Editing a nanobody against L-rhamnose mutarotase

The target is L-rhamnose mutarotase from Actinomycetes, an enzyme that interconverts the two ring anomers of rhamnose. Its site combines helices, strands and loops, with both hydrophobic and polar side chains.

Target sequence: MGVRKIDESTEDEGVDVERVCFTMRLKPERVADYLAAHETVWPEMLDALRETGWSDYSLFVDREEALVVGFLETDDFEGAIAAMNEREVNARWQATMAGFFAEETAPDRTMKRLTEYFRLRGGAEGSAERCCDPSAEGACDRGSHVTRPDQAS

Starting nanobody: QVQLVESGGGLVQAGGSLRLSCAASGYTISSGIMGWFRQAPGKEREGVAAMLPSGGSTLYADSVKGRFTISRDKGKNTVYLQMDSLKPEDTATYYCAAMLFALLLVGLFHWGQGTQVTVSS

The predicted pose of the binder on its target:
Amino acid sequence: MGVRKIDESTEDEGVDVERVCFTMRLKPERVADYLAAHETVWPEMLDALRETGWSDYSLFVDREEALVVGFLETDDFEGAIAAMNEREVNARWQATMAGFFAEETAPDRTMKRLTEYFRLRGGAEGSAERCCDPSAEGACDRGSHVTRPDQAS
Amino acid sequence: QVQLVESGGGLVQAGGSLRLSCAASGYTISSGIMGWFRQAPGKEREGVAAMLPSGGSTLYADSVKGRFTISRDKGKNTVYLQMDSLKPEDTATYYCAAMLFALLLVGLFHWGQGTQVTVSS
Repeated sequence: MGVRKIDESTEDEGVDVERVCFTMRLKPERVADYLAAHETVWPEMLDALRETGWSDYSLFVDREEALVVGFLETDDFEGAIAAMNEREVNARWQATMAGFFAEETAPDRTMKRLTEYFRLRGGAEGSAERCCDPSAEGACDRGSHVTRPDQAS
Repeated sequence: QVQLVESGGGLVQAGGSLRLSCAASGYTISSGIMGWFRQAPGKEREGVAAMLPSGGSTLYADSVKGRFTISRDKGKNTVYLQMDSLKPEDTATYYCAAMLFALLLVGLFHWGQGTQVTVSS
């Protein structure tokens, strides 16, 4: 049992991290209002999410189908929800959202949590070389990578 | 199945009081945020009062602070809204709500059927 094998294999296995994906259907006539409400999410609400364990949280929309897809990672999804339910700012935010979308509520019909059935993991510890691979010489410019953003203007 | 049933509405003169009740079944009222909302004809539904699950911390709309009080009786699984010093502008249908999935930036609610409060001058 080499000492080195112990350290890496245990700390990362998504064993402690839940990956959550959900879908939600909006009323087609409300899609624009829904998106507009998210342009002005209160800083206090964003802070509450960060403090209660929501990470890599993204919302995607297919406007033509009135479909929202959400993704996040968290250590404990039920716990993160419970913690948000204790935040005053969340209660105020949800009350604001209810005012825009409260005509007919069917929670069971409008939101579904999906099952992850495939995940491509990063290469072997590719955390560092993603940017500074010597052979890439692209010089660690992933974001501005390929300095050929020659069209960058 | 979650059901919320409001009662206690009615006609009252300005300056009077009413107490609304919201009896819940299929849902434990201390499990999430409970709230009262109201909607007057031609207006959007607005939040009036809310109670957080632990400790019972409360929140109020500015227009009702000092006049309305939300409370609960966990033994009866019931939430109340005591409304004092009522004004004609408080006239609305009042709804009880349970915020079952306060997920993220999108609230999901169960609503009661509403009870009418009419405040005459």

Numbering runs sequentially along each chain, without an antibody scheme. All structures and changes in binding here are computed, not measured. Edits are always to the binder, and each round starts from the baseline, the best design so far.

Round 1 puts glutamine in place of Pro53 in CDR2, and tryptophan in place of Leu105 and phenylalanine in place of Gly107 in CDR3. Predicted binding is much weaker. Leu105 nestles among target Val41, Met45, Leu49, Tyr57 and Trp93, while tryptophan, perhaps too bulky, shifts toward target Tyr34. Position 107 loses its backbone hydrogen bond to target Gln94.

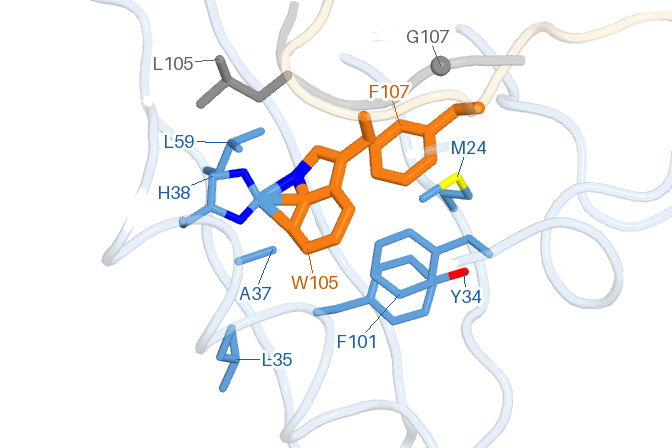
Trp105 and Phe107 near target Tyr34, His38 and Phe101, with old side chains gray, new ones orange and target residues blue. Only one of the repeated predictions is pictured each time, with dashes for its possible hydrogen bonds; the description keeps to bonds found in a majority of the models.

Round 2 tries arginine in place of Ser54, valine in place of Leu59 and methionine in place of Leu108. The modelled interface deteriorates. Serine's side-chain hydrogen bond to target Glu86 disappears, with no salt bridge from arginine to compensate, and position 108 loses target Met111.

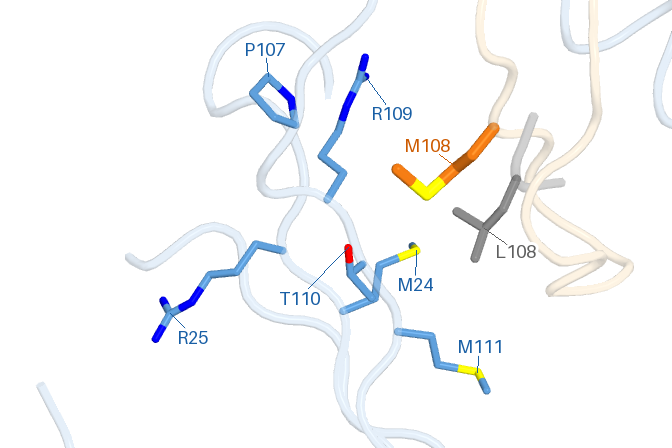
Methionine in place of Leu108, near target Met24 and Met111.

Round 3 brings tyrosine in place of Leu52, glycine in place of Ser54 and arginine in place of Leu103. This is predicted to be severely damaging, and no reliable binding arrangement emerges. Leu103 lies against target Trp54, Phe77 and Ile81, plausibly a poor home for a charge.

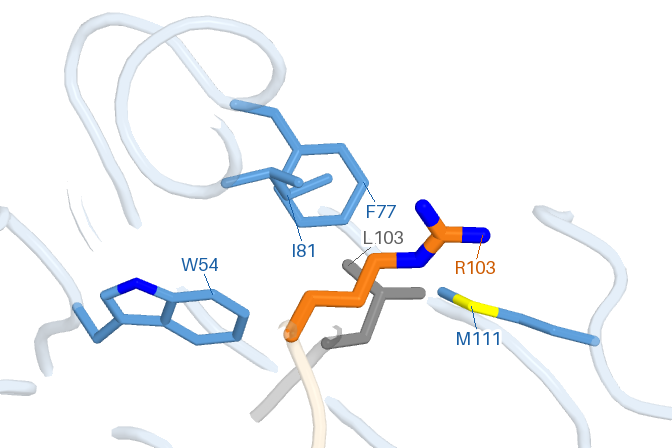
Arginine in place of Leu103, with target Trp54, Phe77 and Ile81.

Round 4 has tyrosine in place of Gly32 and glutamine in place of Ile33, both in CDR1, plus glutamine in place of Phe109. Predicted binding is reduced. Both glutamines make hydrogen bonds, but these may only replace bonds to water, while Phe109's packing against target Gln94 and Ala98 is lost.

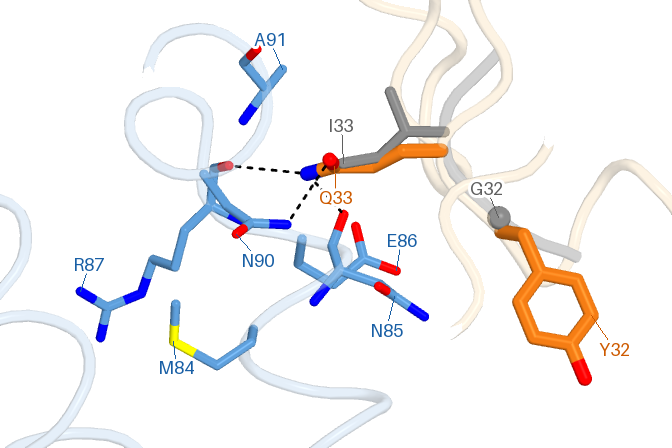
Gln33 and Tyr32 near target Asn85, Asn90 and Ala91.

Round 5 uses valine in place of Ile33 and phenylalanine in place of Leu105. The pair is predicted to be tolerated, with little change, and the baseline stays. Valine loses target Ala91. Phenylalanine keeps leucine's packing partners and adds target Leu59, suggesting room for a single ring.

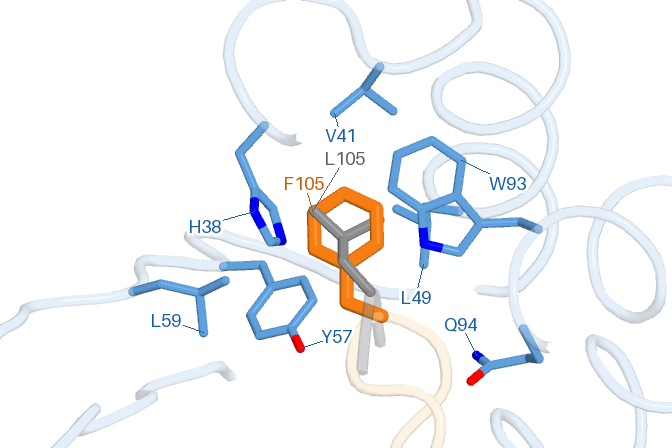
Phenylalanine in place of Leu105, among target His38, Tyr57 and Trp93.

Round 6 sets alanine in place of Ser54 and arginine in place of Gly107. Predicted binding is weaker. Arginine reaches target Phe101 and Thr110, apparently too little to offset losing serine's side-chain bond to target Glu86 and glycine's backbone bond to target Gln94.

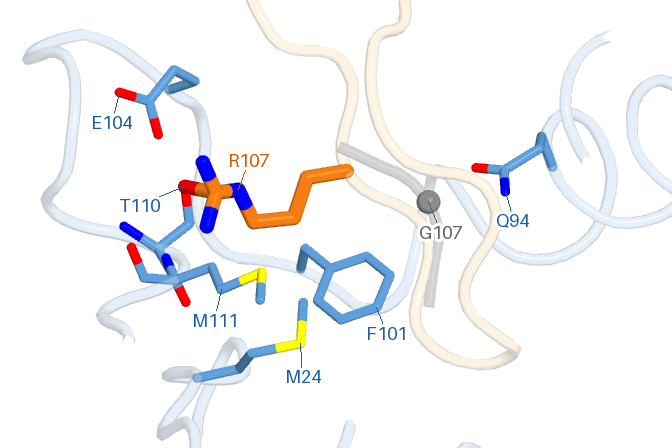
Arginine in place of Gly107, near target Phe101 and Thr110.

Round 7 introduces asparagine in place of Leu100 and alanine in place of Leu104. Predicted binding is improved, and both edits enter the baseline. Neither residue at 100 holds a steady contact. Position 104 gives up target Phe22, Trp54, Tyr57 and Leu72 for Met84, while binder Leu103 picks up target Phe22. The loop may settle more comfortably, but the contacts alone do not explain the gain.

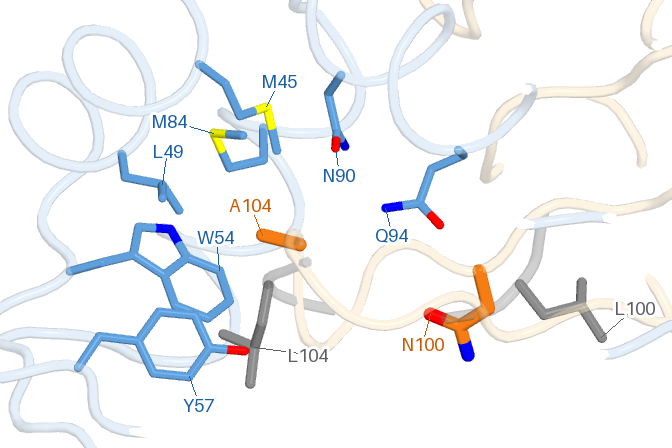
Ala104 and Asn100, with target Trp54, Tyr57 and Met84.

Round 8 puts asparagine in place of Ala102, proline in place of Leu103 and proline in place of Gly107. The modelled interface improves, and all three edits carry forward. Pro103 retains a backbone bond to target Tyr57 and adds target Trp54 and Ile81 to its packing. Pro107 rests on target Met97 and Phe101, which glycine only grazed, while Asn102 contributes little contact. The prolines may also stiffen the loop in a useful shape.

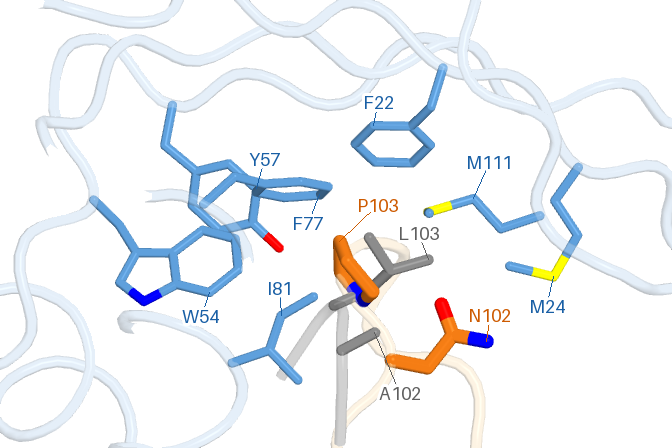
Pro103 and Asn102, with target Phe22, Trp54 and Phe77.

Round 9 tries serine in place of Pro53 and lysine in place of Leu59. Predicted binding is sharply reduced. Lysine forms a salt bridge with target Glu88, but serine hardly reaches target Asn85 and Glu86, where proline sat snugly. That packing, or proline's rigidity, may matter more than the charge pair.

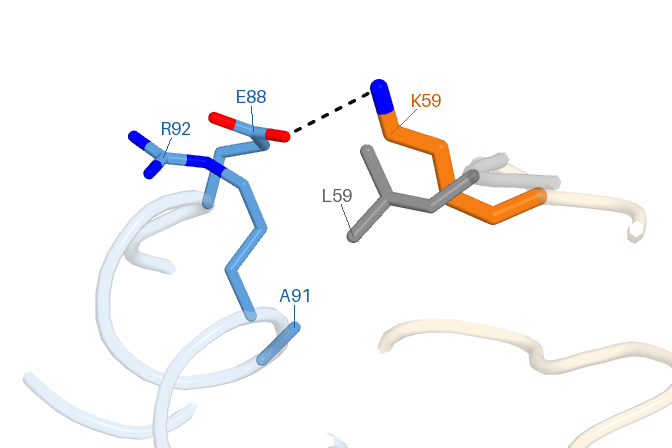
Lysine in place of Leu59, near target Glu88 and Arg92.

Round 10 has methionine in place of both Pro103 and Ala104, and lysine in place of Leu108. The set is predicted to be damaging. Met104 gains broad hydrophobic contact but loses alanine's backbone bond to target His38. Position 103 lets go of target Trp54 and Ile81, and position 108 of target Arg109, which may repel lysine.

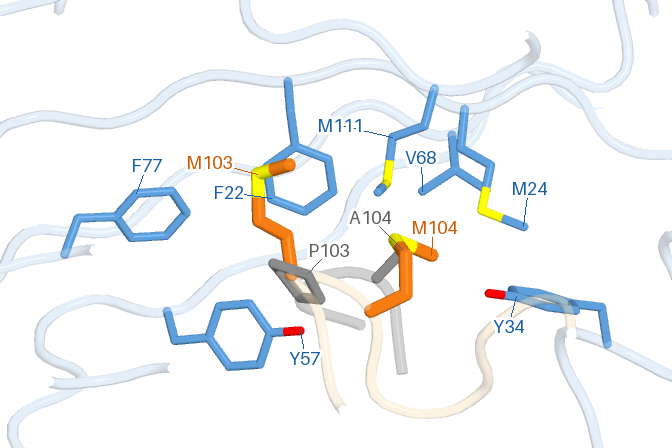
Met103 and Met104 among target Phe22, Met24 and Phe77.

Round 11 brings lysine in place of Asn100, isoleucine in place of Pro103 and proline in place of Val106. The modelled interface deteriorates badly. Lysine loses the hydrogen bond that Asn100 makes to target Asn85 in this baseline. Ile103 misses target Ile81, and Pro106 leaves target Met24 and Leu26, suggesting a displaced loop.

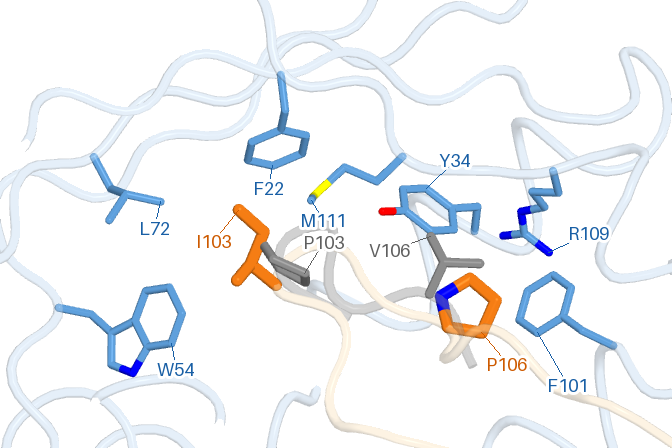
Ile103 and Pro106, with target Phe22, Tyr34 and Trp54.

Round 12 uses valine in place of Ser54, glutamate in place of Leu59 and tryptophan in place of Leu105. Predicted binding is far weaker. Glutamate brings a like charge beside target Glu88, and valine cannot supply serine's side-chain bond. Tryptophan bonds to target Tyr57 but loses leucine's backbone bond to target His38.

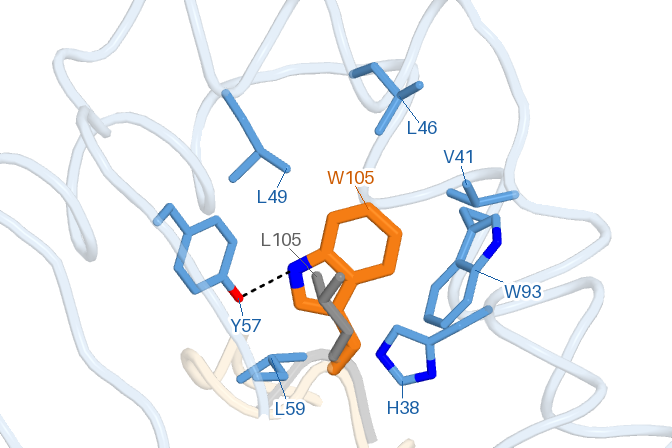
Tryptophan in place of Leu105, among target His38, Leu49 and Tyr57.

Round 13 sets glutamine in place of Pro53, alanine in place of Leu59 and isoleucine in place of Phe109. Predicted binding is greatly reduced. Ile109 gains a backbone bond to target Ala106, but CDR2 appears to lift away: positions 53 and 59 lose steady contact, and the unedited Ser54 loses both bonds to target Glu86.

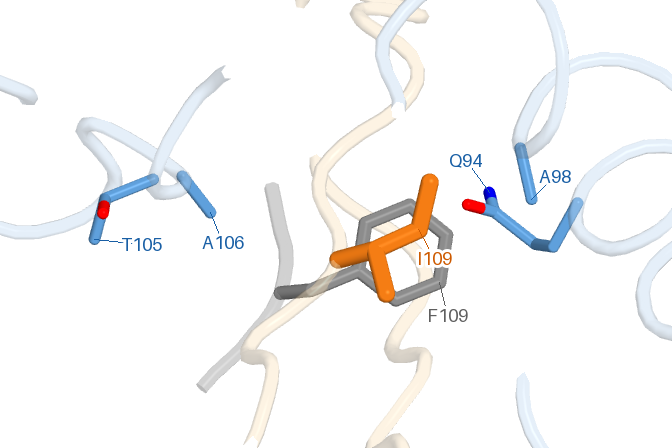
Isoleucine in place of Phe109, near target Ala98 and Ala106.

Round 14 introduces glutamate in place of Ala104, methionine in place of Leu105 and leucine in place of Phe109. Predicted binding is stronger, and this becomes the baseline. Glu104 packs against target Phe22, Met24, Tyr34 and Leu59, bonds through its backbone to target Tyr34 and His38, and forms a salt bridge with target Arg109. That partner probably makes a charge acceptable in such hydrophobic surroundings. Met105 trades a backbone bond to target His38 for one to target Trp93, and Leu109 gains one to target Ala106.

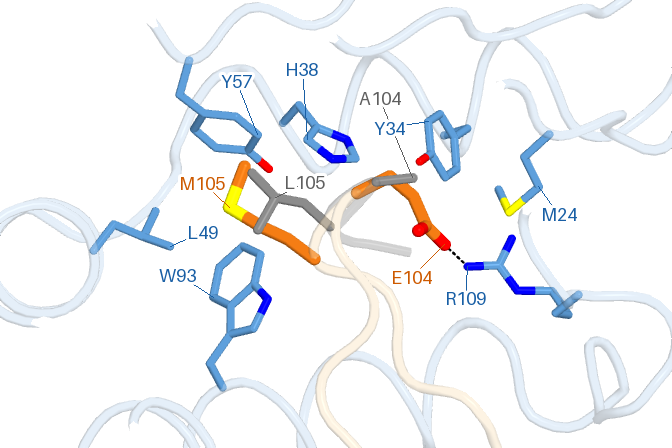
Glu104 and Met105, with target Tyr34, Trp93 and Arg109.

Round 15 puts glycine in place of Ser54 and methionine in place of Asn100. The modelled interface deteriorates. Each edit removes a side-chain hydrogen bond, to target Glu86 and Asn85 respectively, the likely source of the loss.

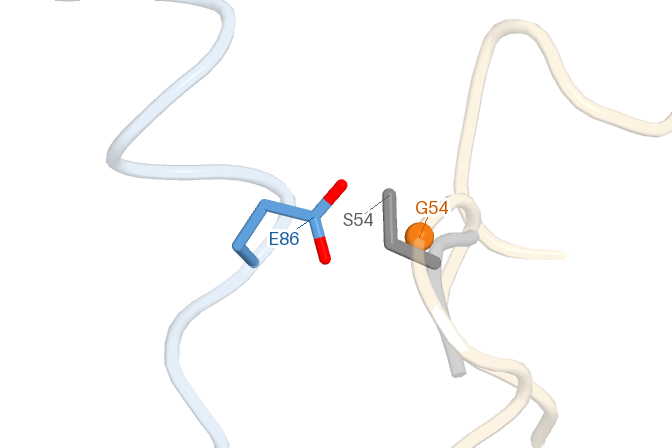
Glycine in place of Ser54, beside target Glu86.

Round 16 tries tyrosine in place of Ile33, aspartate in place of Leu52 and isoleucine in place of Phe101. The combination is predicted to be highly damaging, leaving the binder's placement uncertain. Possible causes include removing the ring that contacts target Met45, Leu49, Trp54, Ile81 and Met84, and adding an acid near target Glu86 and Glu88.

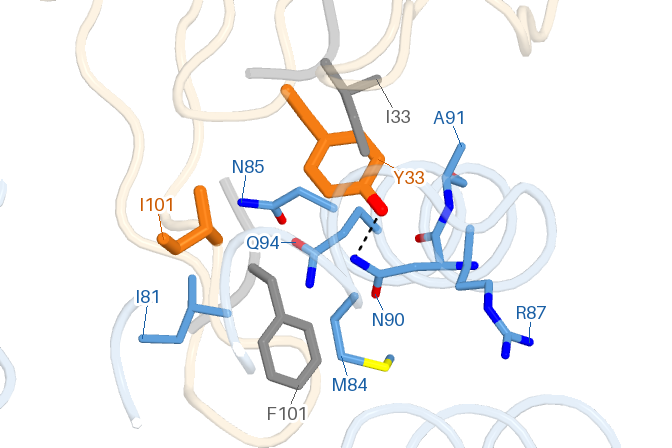
Ile101 and Tyr33, with target Ile81, Met84 and Ala91.

Round 17 has alanine in place of both Leu52 and Ser54. Predicted binding is much weaker. The side-chain bond to target Glu86 goes again. Leu52 only brushes the target, so contacts hardly explain a loss this large, though it may support CDR2's shape.

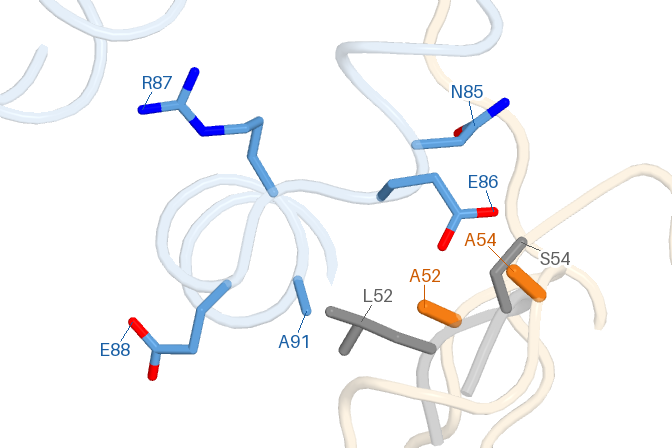
Ala52 and Ala54 near target Asn85, Glu86 and Glu88.

The best design combines rounds 7, 8 and 14. Its predicted binding is far stronger than the starting design's, and its interface is modelled with confidence.

Final nanobody: QVQLVESGGGLVQAGGSLRLSCAASGYTISSGIMGWFRQAPGKEREGVAAMLPSGGSTLYADSVKGRFTISRDKGKNTVYLQMDSLKPEDTATYYCAAMNFNPEMVPLLHWGQGTQVTVSS

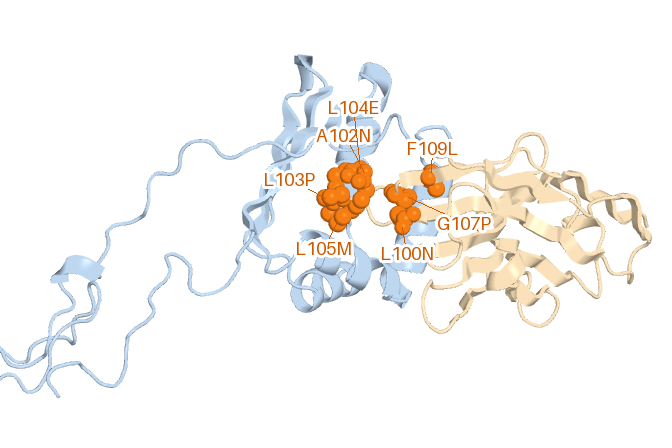
The final complex, with the target pale blue, the binder pale orange and side chains that differ from the start as orange spheres.

Because edits came in groups, no single substitution can take the credit. Overall, the predictions favor a CDR3 that covers the target's hydrophobic surface, with an aromatic Phe101, compact prolines at 103 and 107, and nonpolar residues at 105, 106, 108 and 109. They favor polar groups with specific partners: binder Glu104 with target Arg109, and binder Asn100 with target Asn85. In CDR2 they favor keeping Leu52, Pro53, Leu59 and the hydroxyl of Ser54 that bonds to target Glu86. They disfavor designs with tryptophan at 105, a positive charge at 103, or acids facing target Glu86 and Glu88.